Side-chain replacements in an antibody Fv designed against ThiS

The target was the thiamine biosynthesis protein ThiS from Gammaproteobacteria: MNIRYNGEVVELNEAMSLLAFLQNRFDDWEAVIARSVVAVNQQLVPRQEYDGYILQKEDDIELLTAVVGG

The starting Fv, with its heavy chain (HC) and light chain (LC) each numbered sequentially, was: VH: QVQLKESGPGLVAPSQSLSITCTVSGLSPTGYAINWVRQPPGKGLEWLGMITSRGTEDYNSTLKSRLSISKDNSKSQIFLKMNSLQTIDDARYYCVRLDLWSNSFDYWGQGTLVTVSA VL: QAVVTQESALTTSPGETVTLTCRSSTGDGAFLPYANWVQEKPDHLFTGLIGAMNNRVPGVPARFSGSLIGDKAALTITGAQTEDEAIYFCALFIGDDWVFGGGTKLTVL

A model of the two together, with the target as the first chain:
């Protein structure tokens, strides 16, 4: 199934949670989670819901990081 | 129950290094970062850095050249090292858990006072 | 460098509702829902209160709640009690750093 991640089309071999997606994509997913917010289909997903959030076909994932000010 | 306790030297000579140990208990295997935060006398809080359960370190961007955070999982200890101390580094130093899921600085140690004096 | 601004001091009375606010100097609102609130009592006793907007730390009384008001994060104490007299810090994640506000001294008279 296909999803979008920050504008990139990503093919998933199987259904997975938002947490599993981040864990597969990032070596240190904890550091990523600590420094970001995630929206799916333009709605923020609370971090405690990442593990239960099952990604659907054509979901649009936006991971936003803090802007470096200096 | 999560508990944190700092242990430090109390007094450090100028230009020397600070080493502080945070002894922790009750942590889950993942989903947290241990942070270091300091409070200079009569002032607010300053974040120094953190280390995730997986060992990734992040540092305050203005202080990072002087800081090192590491851990020893077998002893349930997190370490802060700060180089080149000056009197501006006088503060109470805290270790603090950030729970990644609730994004809360939920459990604080009692802090350890560090004074830089000739 | 980003600055997090809080009221320096507020006064309330037992049973009243009081709201503390927290704002970034950069105006960036992306992480406002993730503001942290922490209480300091004498002597240097820090406890977490609120994580991501609505996440109360276990054991924190229900009278404490977090919200957004415009471009500010807010901590509301509904029915303040005398033991709520303390310094309240907020923290925002800005530019890859956690930045604490200067703290609000709450007096309950």
């Amino acid at each position: 199934m296909n999803i979008r991640y920050n504008g990139e089309v990503v093919e998933l071999n199987e259904a997975m949670s938002l947490l599993a997606f981040l864990q597969n994509r990032f070596d240190d997913w904890e550091a990523v989670i600590a420094r970001s917010v995630v929206a799916v289909n333009q709605q923020l997903v609370p971090r405690q819901e990442y593990d239960g959030y099952i990604l659907q076909k054509e979901d649009d994932i936006e991971l936003l990081t803090a802007v470096v000010g200096g | 129950q999560v508990q944190l306790k700092e242990s430090g030297p109390g007094l450090v000579a100028p230009s020397q290094s600070l080493s502080i140990t945070c002894t922790v208990s009750g942590l889950s295997p993942t989903g947290y970062a241990i942070n270091w935060v300091r409070q200079p006398p009569g002032k607010g809080l300053e974040w120094l850095g953190m280390i995730t359960s997986r060992g990734t370190e992040d540092y305050n961007s203005t202080l990072k050249s002087r800081l090192s955070i590491s851990k020893d999982n077998s002893k349930s200890q997190i370490f802060l090292k700060m180089n080149s101390l000056q009197t501006i580094d006088d503060a109470r130093y805290y270790c603090v858990r950030l729970d990644l899921w609730s994004n809360s600085f939920d459990y604080w140690g009692q802090g350890t006072l560090v004074t830089v004096s000739a | 460098q980003a600055v997090v601004t809080q009221e320096s001091a507020l006064t309330t009375s037992p049973g009243e509702t009081v709201t503390l606010t927290c704002r970034s100097s950069t105006g960036d609102g992306a992480f406002l829902p993730y503001a942290n609130w922490v209480q300091e009592k004498p002597d240097h006793l820090f406890t977490g209160l609120i994580g991501a907007m609505n996440n109360r730390v276990p054991g924190v009384p229900a009278r404490f709640s977090g919200s957004l008001i415009g471009d500010k994060a807010a901590l509301t104490i509904t029915g303040a009690q005398t033991e709520d007299e303390a310094i309240y810090f907020c923290a925002l994640f800005i530019g890859d750093d956690w930045v604490f506000g200067g703290g609000t001294k709450l007096t309950v008279l």

All structures and effects on binding below were a prediction model's estimates, presumably reasonable but not measured.

The first round changed LC Phe31 to Tyr in CDR-L1, after which the target was predicted to be bound less well than by the starting design. The phenylalanine had rested against target Arg35, Ser36, Val37, Thr65 and Ala66. Tyrosine adds only a hydroxyl, which may have lacked room or a hydrogen-bond partner there, but the variant could not be placed reliably enough to tell. The starting design remained the template, meaning the best design so far and the basis for the next round.

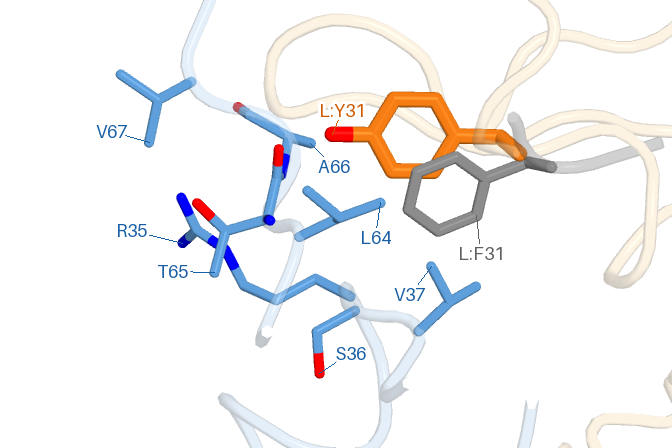
LC Phe31 to Tyr near target Arg35, Ser36, Val37, Thr65 and Ala66, with the old side chain gray, the new one orange and the target's residues blue. Here and below, any dashes link polar atoms that lie close in one sampled model; some don't hold up in repeat predictions, and the text doesn't count them.

Round 2 combined HC Trp101 to Phe with HC Asn103 to Asp, both in CDR-H3, and the variant's predicted affinity sank below the template's. The tryptophan had lain against target Leu19, Trp29, Ile33, Arg47 and Gln48, while the asparagine had touched and hydrogen-bonded to target Arg47. An aspartate beside an arginine might seem to promise a salt bridge, but no dependable structure emerged to support one. The loss could not be assigned to either replacement, and both were dropped.

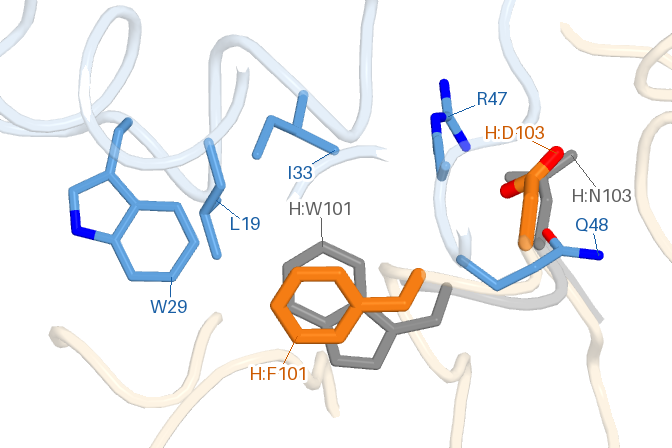
HC Trp101 to Phe and HC Asn103 to Asp, with target Leu19, Trp29, Ile33, Arg47 and Gln48.

In round 3, the model indicated that HC Gly31 to Asn, in CDR-H1, greatly weakened the interface. The glycine had hydrogen-bonded through its backbone to target Glu30, whereas the variant's position on the target was uncertain. Glycine fits tight spaces and adopts backbone angles that most residues resist, so adding a side chain may have crowded the site or shifted that bond. The glycine stayed.

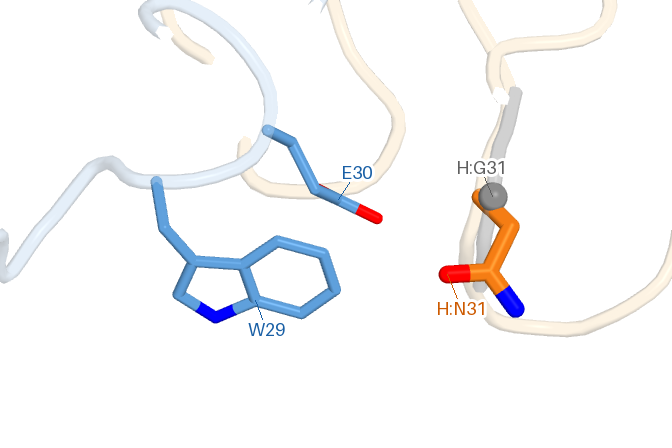
HC Gly31 to Asn beside target Trp29 and Glu30.

Following LC Ala30 to Leu in round 4, the target was expected to be bound better than by the template. This CDR-L1 alanine had only grazed target Val37, but leucine settled against both Val37 and Leu64 of the target. The longer nonpolar side chain probably covered a hydrophobic patch that a methyl group could hardly reach. The variant became the template.

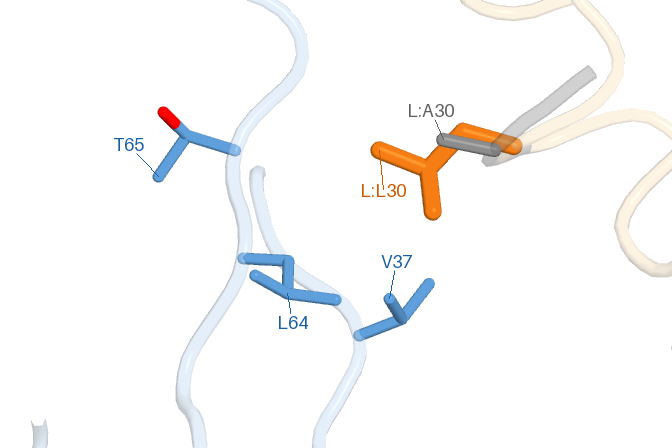
LC Ala30 to Leu with target Val37, Leu64 and Thr65.

Round 5 changed LC Tyr34 to Pro in the same loop, and computed affinity fell below the template's. The tyrosine had leaned on target Val37 and Arg47, while proline just brushed the valine. The effects spread along the loop: LC Leu32 took over from LC Leu30 against target Val37 and Leu64, and LC Phe31 lost touch with target Arg35. Proline restricts the backbone, so it plausibly reshaped the loop besides removing a broad aromatic surface. It was not kept.

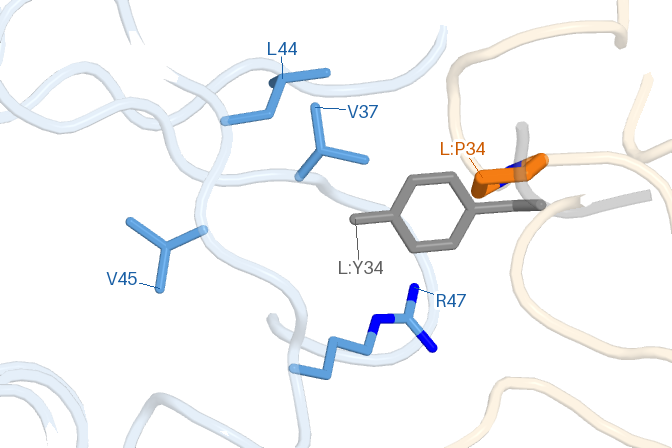
LC Tyr34 to Pro with target Val37, Leu44, Val45 and Arg47.

In round 6, HC Asp58 to Leu in CDR-H2 severely weakened the modelled interface. The aspartate had formed a salt bridge with target Arg35, and the variant had no trustworthy placement. Leucine branches much as aspartate does but carries no charge, so it probably left the arginine without its electrostatic partner. The template was unchanged.

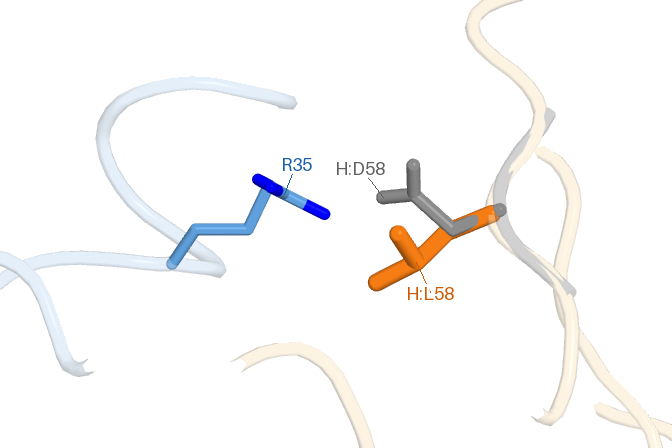
HC Asp58 to Leu near target Arg35, with the variant laid onto the earlier design's pose.

After HC Thr52 to Ser in round 7, the target was predicted to be held less well than by the template. In the template, this CDR-H2 threonine hydrogen-bonded to target Asp28 and sat against target Glu30 and Ala31. Serine kept the bond but lost the packing. Nearby, HC Arg54 lost its backbone hydrogen bond to target Glu30 and HC Thr56 no longer rested on target Asp28, although HC Leu100 gained contact with target Ile33. Threonine's extra methyl group apparently helped seat the loop, and it was retained.

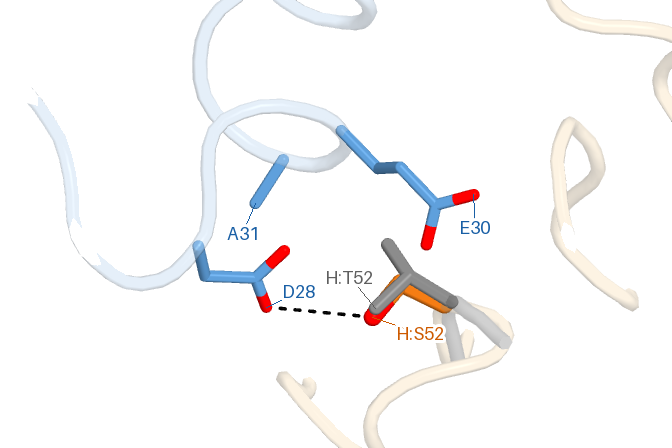
HC Thr52 to Ser with target Asp28, Glu30 and Ala31.

Round 8 paired HC Tyr32 to His in CDR-H1 with HC Thr56 to Arg in CDR-H2, and expected affinity dropped far below the template's. The tyrosine had only skimmed target Glu30. The threonine had been more involved, lying against target Asp28 and Ala31 and hydrogen-bonding to that aspartate through both backbone and side chain. Arginine may have been too bulky despite its complementary charge, but the variant's geometry was unresolved and the histidine could also have contributed. Neither was carried forward.

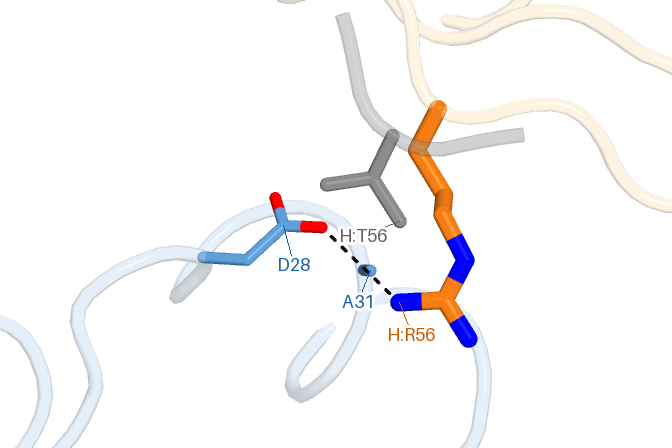
HC Thr56 to Arg beside target Asp28 and Ala31.

Round 9 made the replacements HC Asp58 to Glu and HC Trp101 to Val, which the model said left a much weaker interface. No credible arrangement of the complex was found. Glutamate kept the charge that had paired with target Arg35 but lengthened its reach, while valine offered far less surface than the ring that had spanned target Leu19, Trp29 and Ile33. Either could have done the damage, and the pair was discarded.

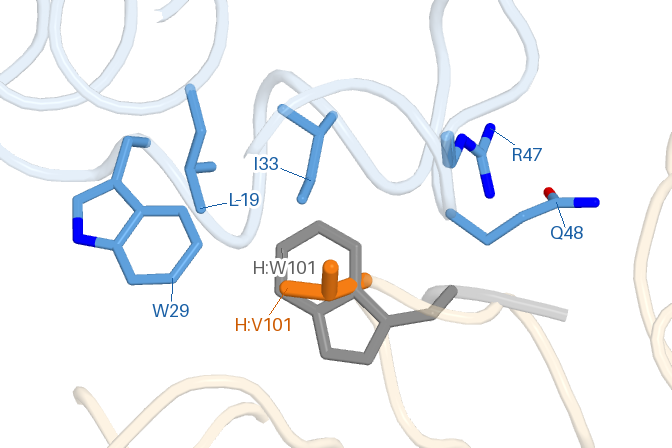
HC Trp101 to Val with target Leu19, Trp29, Ile33, Arg47 and Gln48.

With HC Asp58 to Lys in round 10, the target was predicted to be bound far more poorly than by the template. The model could not settle on a binding mode. Lysine put a positive charge where the partner of target Arg35 had been, making repulsion plausible. Neutral leucine had also fared very badly, however, so the missing salt bridge was the simpler shared explanation. The aspartate stayed.

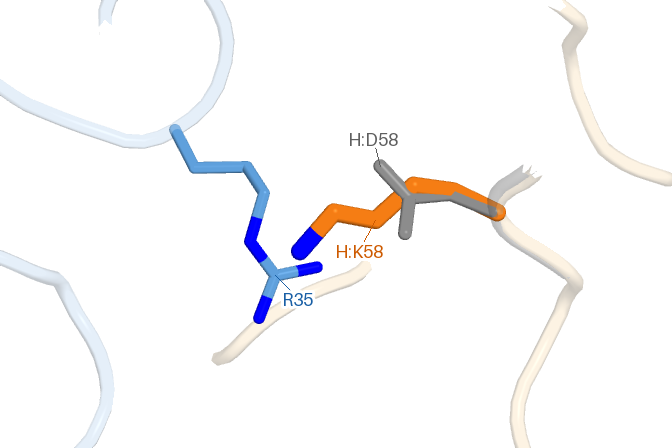
HC Asp58 to Lys near target Arg35, with the variant superimposed on the earlier design's pose.

In round 11, the HC Trp101 to Asp variant's computed affinity sank far beneath the template's. The ring's contacts gave way to no reliably modelled alternative. Although target Arg47 was close, target Leu19, Trp29 and Ile33 made this a largely nonpolar site. A small carboxylate would cover little of it and would be costly to strip of water, which probably explained the result. The replacement was dropped.

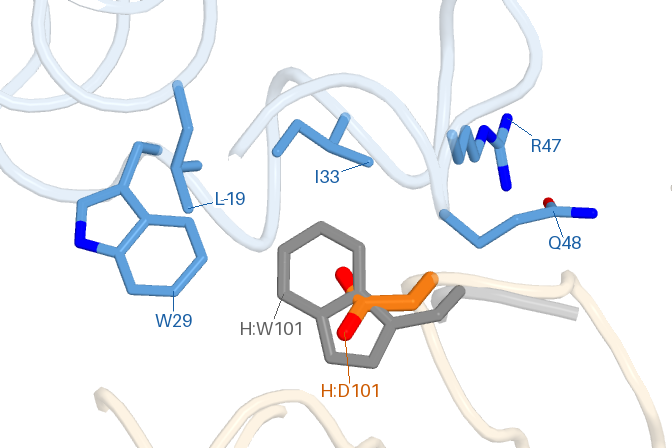
HC Trp101 to Asp, overlaid on the earlier design's pose, with target Leu19, Trp29, Ile33, Arg47 and Gln48.

According to the model, HC Leu100 to Gln in round 12 sharply weakened the interface. This CDR-H3 leucine had nestled against target Glu30 and Ala34, and the glutamine variant could not be positioned with confidence. A polar amide presumably suited the alanine's methyl group and the glutamate's hydrocarbon stem less well. The template kept its leucine.

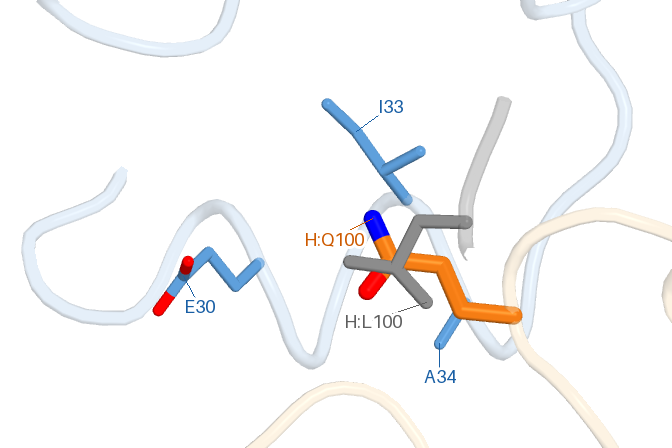
HC Leu100 to Gln with target Glu30, Ile33 and Ala34.

Following HC Ser53 to Thr and HC Trp101 to Phe in round 13, the target was expected to be bound more tightly than by the template. In CDR-H2, threonine preserved serine's backbone and side-chain hydrogen bonds to target Glu30 and added packing against it, while HC Arg54 lost its hold on that glutamate. Phenylalanine stayed against target Leu19, Trp29 and Arg47. It gave up packing with target Ile33 and Gln48, but its backbone now hydrogen-bonded to the backbone of that glutamine.

Both replacements entered the template, and neither could be credited alone. The smaller ring was evidently acceptable in this setting, which cast suspicion on HC Asn103 to Asp in round 2, though the designs differed elsewhere too.

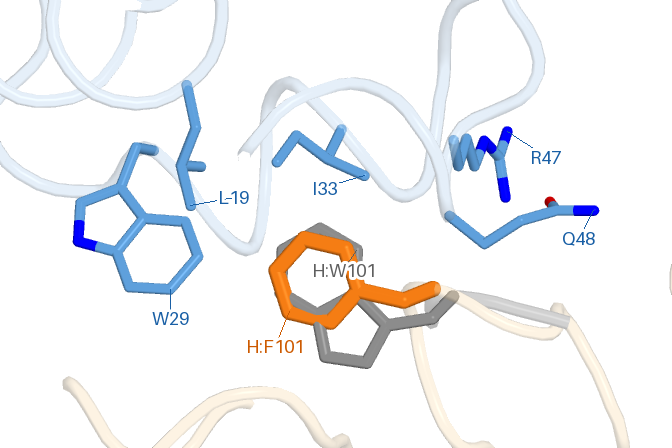
HC Trp101 to Phe with target Leu19, Trp29, Ile33, Arg47 and Gln48.

Round 14 changed HC Arg54 to Gln in CDR-H2, and predicted affinity rose above the template's. The arginine had touched target Asp28 and hydrogen-bonded to the backbone of target Asp27, without forming a salt bridge in this acidic stretch. Glutamine bonded to the backbone of target Asp27, Trp29 and Glu30, lay against target Asp28, Trp29 and Glu30, and restored the bond from its own backbone to that glutamate. Its shorter side chain, whose amide can both donate and accept hydrogen bonds, seemed a better match for the exposed main chain.

That fit apparently outweighed the loss of the hydrogen bond from HC Thr52 to target Asp28, and of packing by HC Thr30 on target Trp29 and HC Thr53 on target Glu30. The glutamine joined the template.

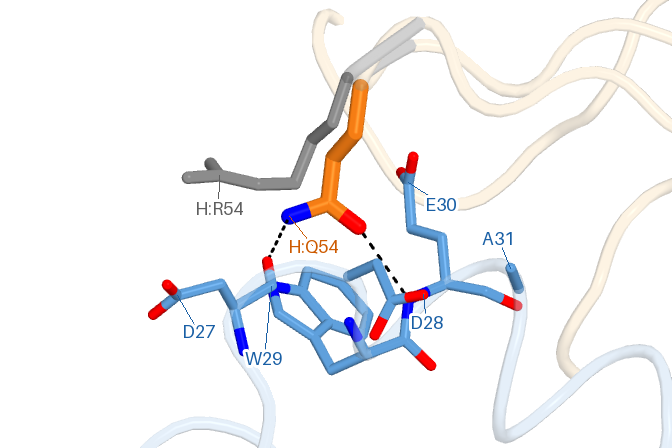
HC Arg54 to Gln alongside target Asp27, Asp28, Trp29, Glu30 and Ala31.

In round 15, HC Met50 to Lys in CDR-H2 and LC Phe93 to Arg in CDR-L3 together made the modelled interface far weaker. The methionine had made only glancing contact with target Ala34, and the phenylalanine had rested on target Arg35. Added positive charge near that arginine was a plausible cause, as was losing the ring, but the variant had no convincing pose and the replacements were not tested separately. Both were set aside.

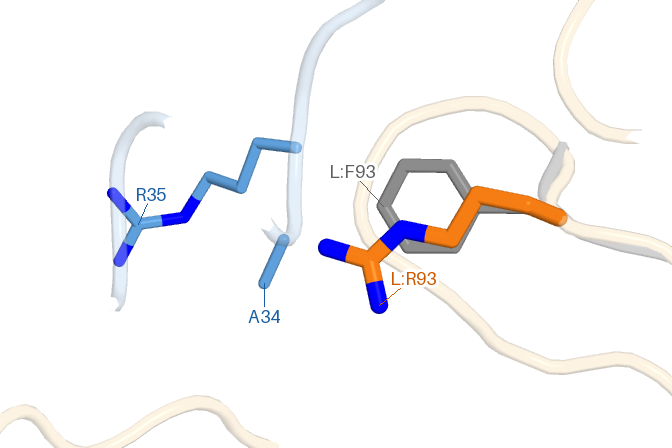
LC Phe93 to Arg near target Ala34 and Arg35, with the variant laid onto the earlier design's pose.

After HC Tyr32 to Phe in round 16, the target was predicted to be bound about as well as by the template. Either ring only grazed target Glu30, suggesting that the hydroxyl mattered little at this edge of the interface. HC Thr30 regained contact with target Trp29 and HC Thr52 gained a hydrogen bond to target Glu30, yet these additions brought no clear benefit. The template stayed as it was.

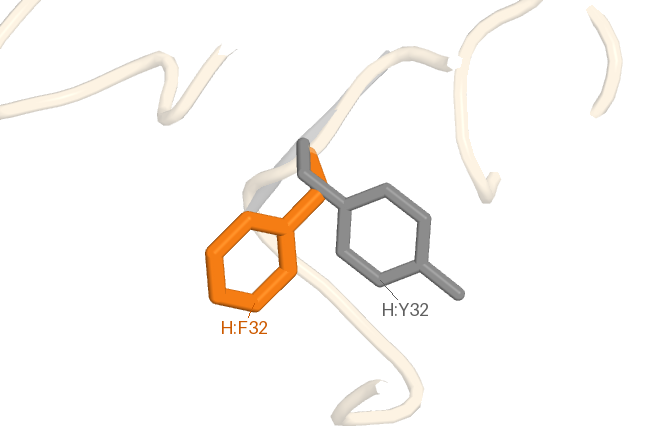
HC Tyr32 to Phe, with no target residue close enough to be drawn.

Round 17 combined HC Leu100 to Ile with LC Phe93 to Tyr, and expected affinity fell far below the template's. The leucine had met target Glu30 and Ala34, and the phenylalanine target Arg35. Isoleucine moves the branch point next to the backbone and tyrosine adds a hydroxyl, either of which might disturb a close fit. With no reliable structure for the variant, the contacts did not explain so large a loss. Neither replacement was kept.

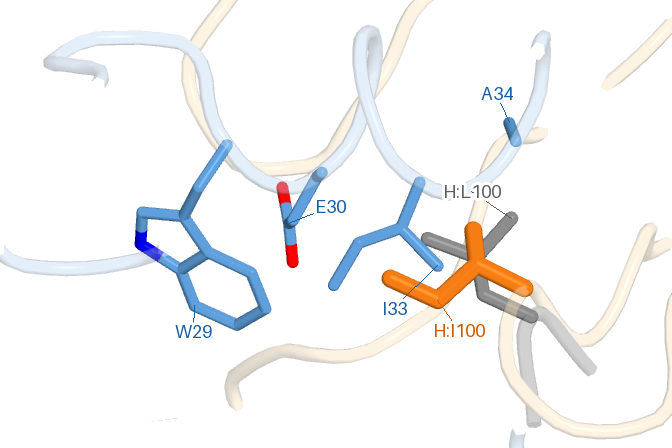
HC Leu100 to Ile with target Trp29, Glu30, Ile33 and Ala34.

The best design overall came from round 14 and carried LC Ala30 to Leu, HC Ser53 to Thr, HC Arg54 to Gln and HC Trp101 to Phe. It was predicted to bind far better than the starting design, with moderate confidence in its modelled interface.

Its sequence was: VH: QVQLKESGPGLVAPSQSLSITCTVSGLSPTGYAINWVRQPPGKGLEWLGMITTQGTEDYNSTLKSRLSISKDNSKSQIFLKMNSLQTIDDARYYCVRLDLFSNSFDYWGQGTLVTVSA VL: QAVVTQESALTTSPGETVTLTCRSSTGDGLFLPYANWVQEKPDHLFTGLIGAMNNRVPGVPARFSGSLIGDKAALTITGAQTEDEAIYFCALFIGDDWVFGGGTKLTVL

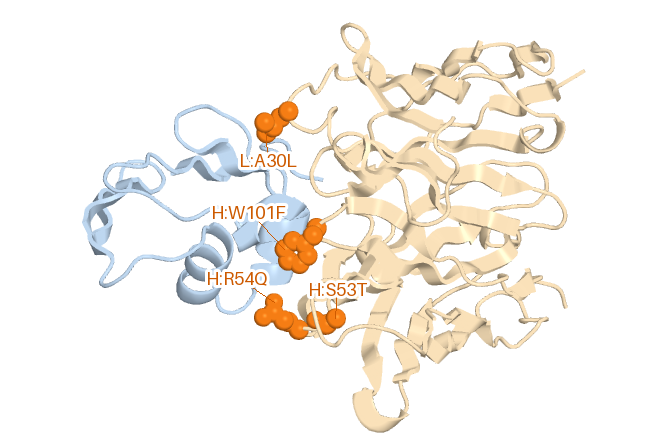
The whole final complex, with the target pale blue, the binder pale orange and the side chains that differ from the start as orange spheres.

Along the target's acidic stretch from Asp27 to Ala31, the predictions favored compact, neutral hydrogen-bonding residues: threonine at HC 52, 53 and 56, glutamine at HC 54, and glycine at HC 31 with its backbone bonded to target Glu30. At target Arg35, they favored a salt bridge from HC Asp58, with the rings of LC Phe31 and LC Phe93 alongside.

Elsewhere, the predictions mostly favored nonpolar coverage. This meant an aromatic ring at HC 101 against target Leu19, Trp29 and Ile33, leucine at HC 100 against target Ala34, and leucine at LC 30 reaching target Val37 and Leu64. LC Tyr34 spanned target Val37 and Arg47, and neutral HC Asn103 hydrogen-bonded to that arginine.

The predictions argued against removing or reversing the charge at HC 58, putting polar or charged groups at HC 100 and 101, enlarging HC Gly31, trimming HC Thr52, adding a hydroxyl to LC Phe31, or placing proline at LC 34. New positive charges at HC 50, HC 56 and LC 93 also looked unpromising, though each was tried only as part of a pair. In these models, a side chain's size and local fit appeared to be a better guide than the mere presence of an opposite charge nearby.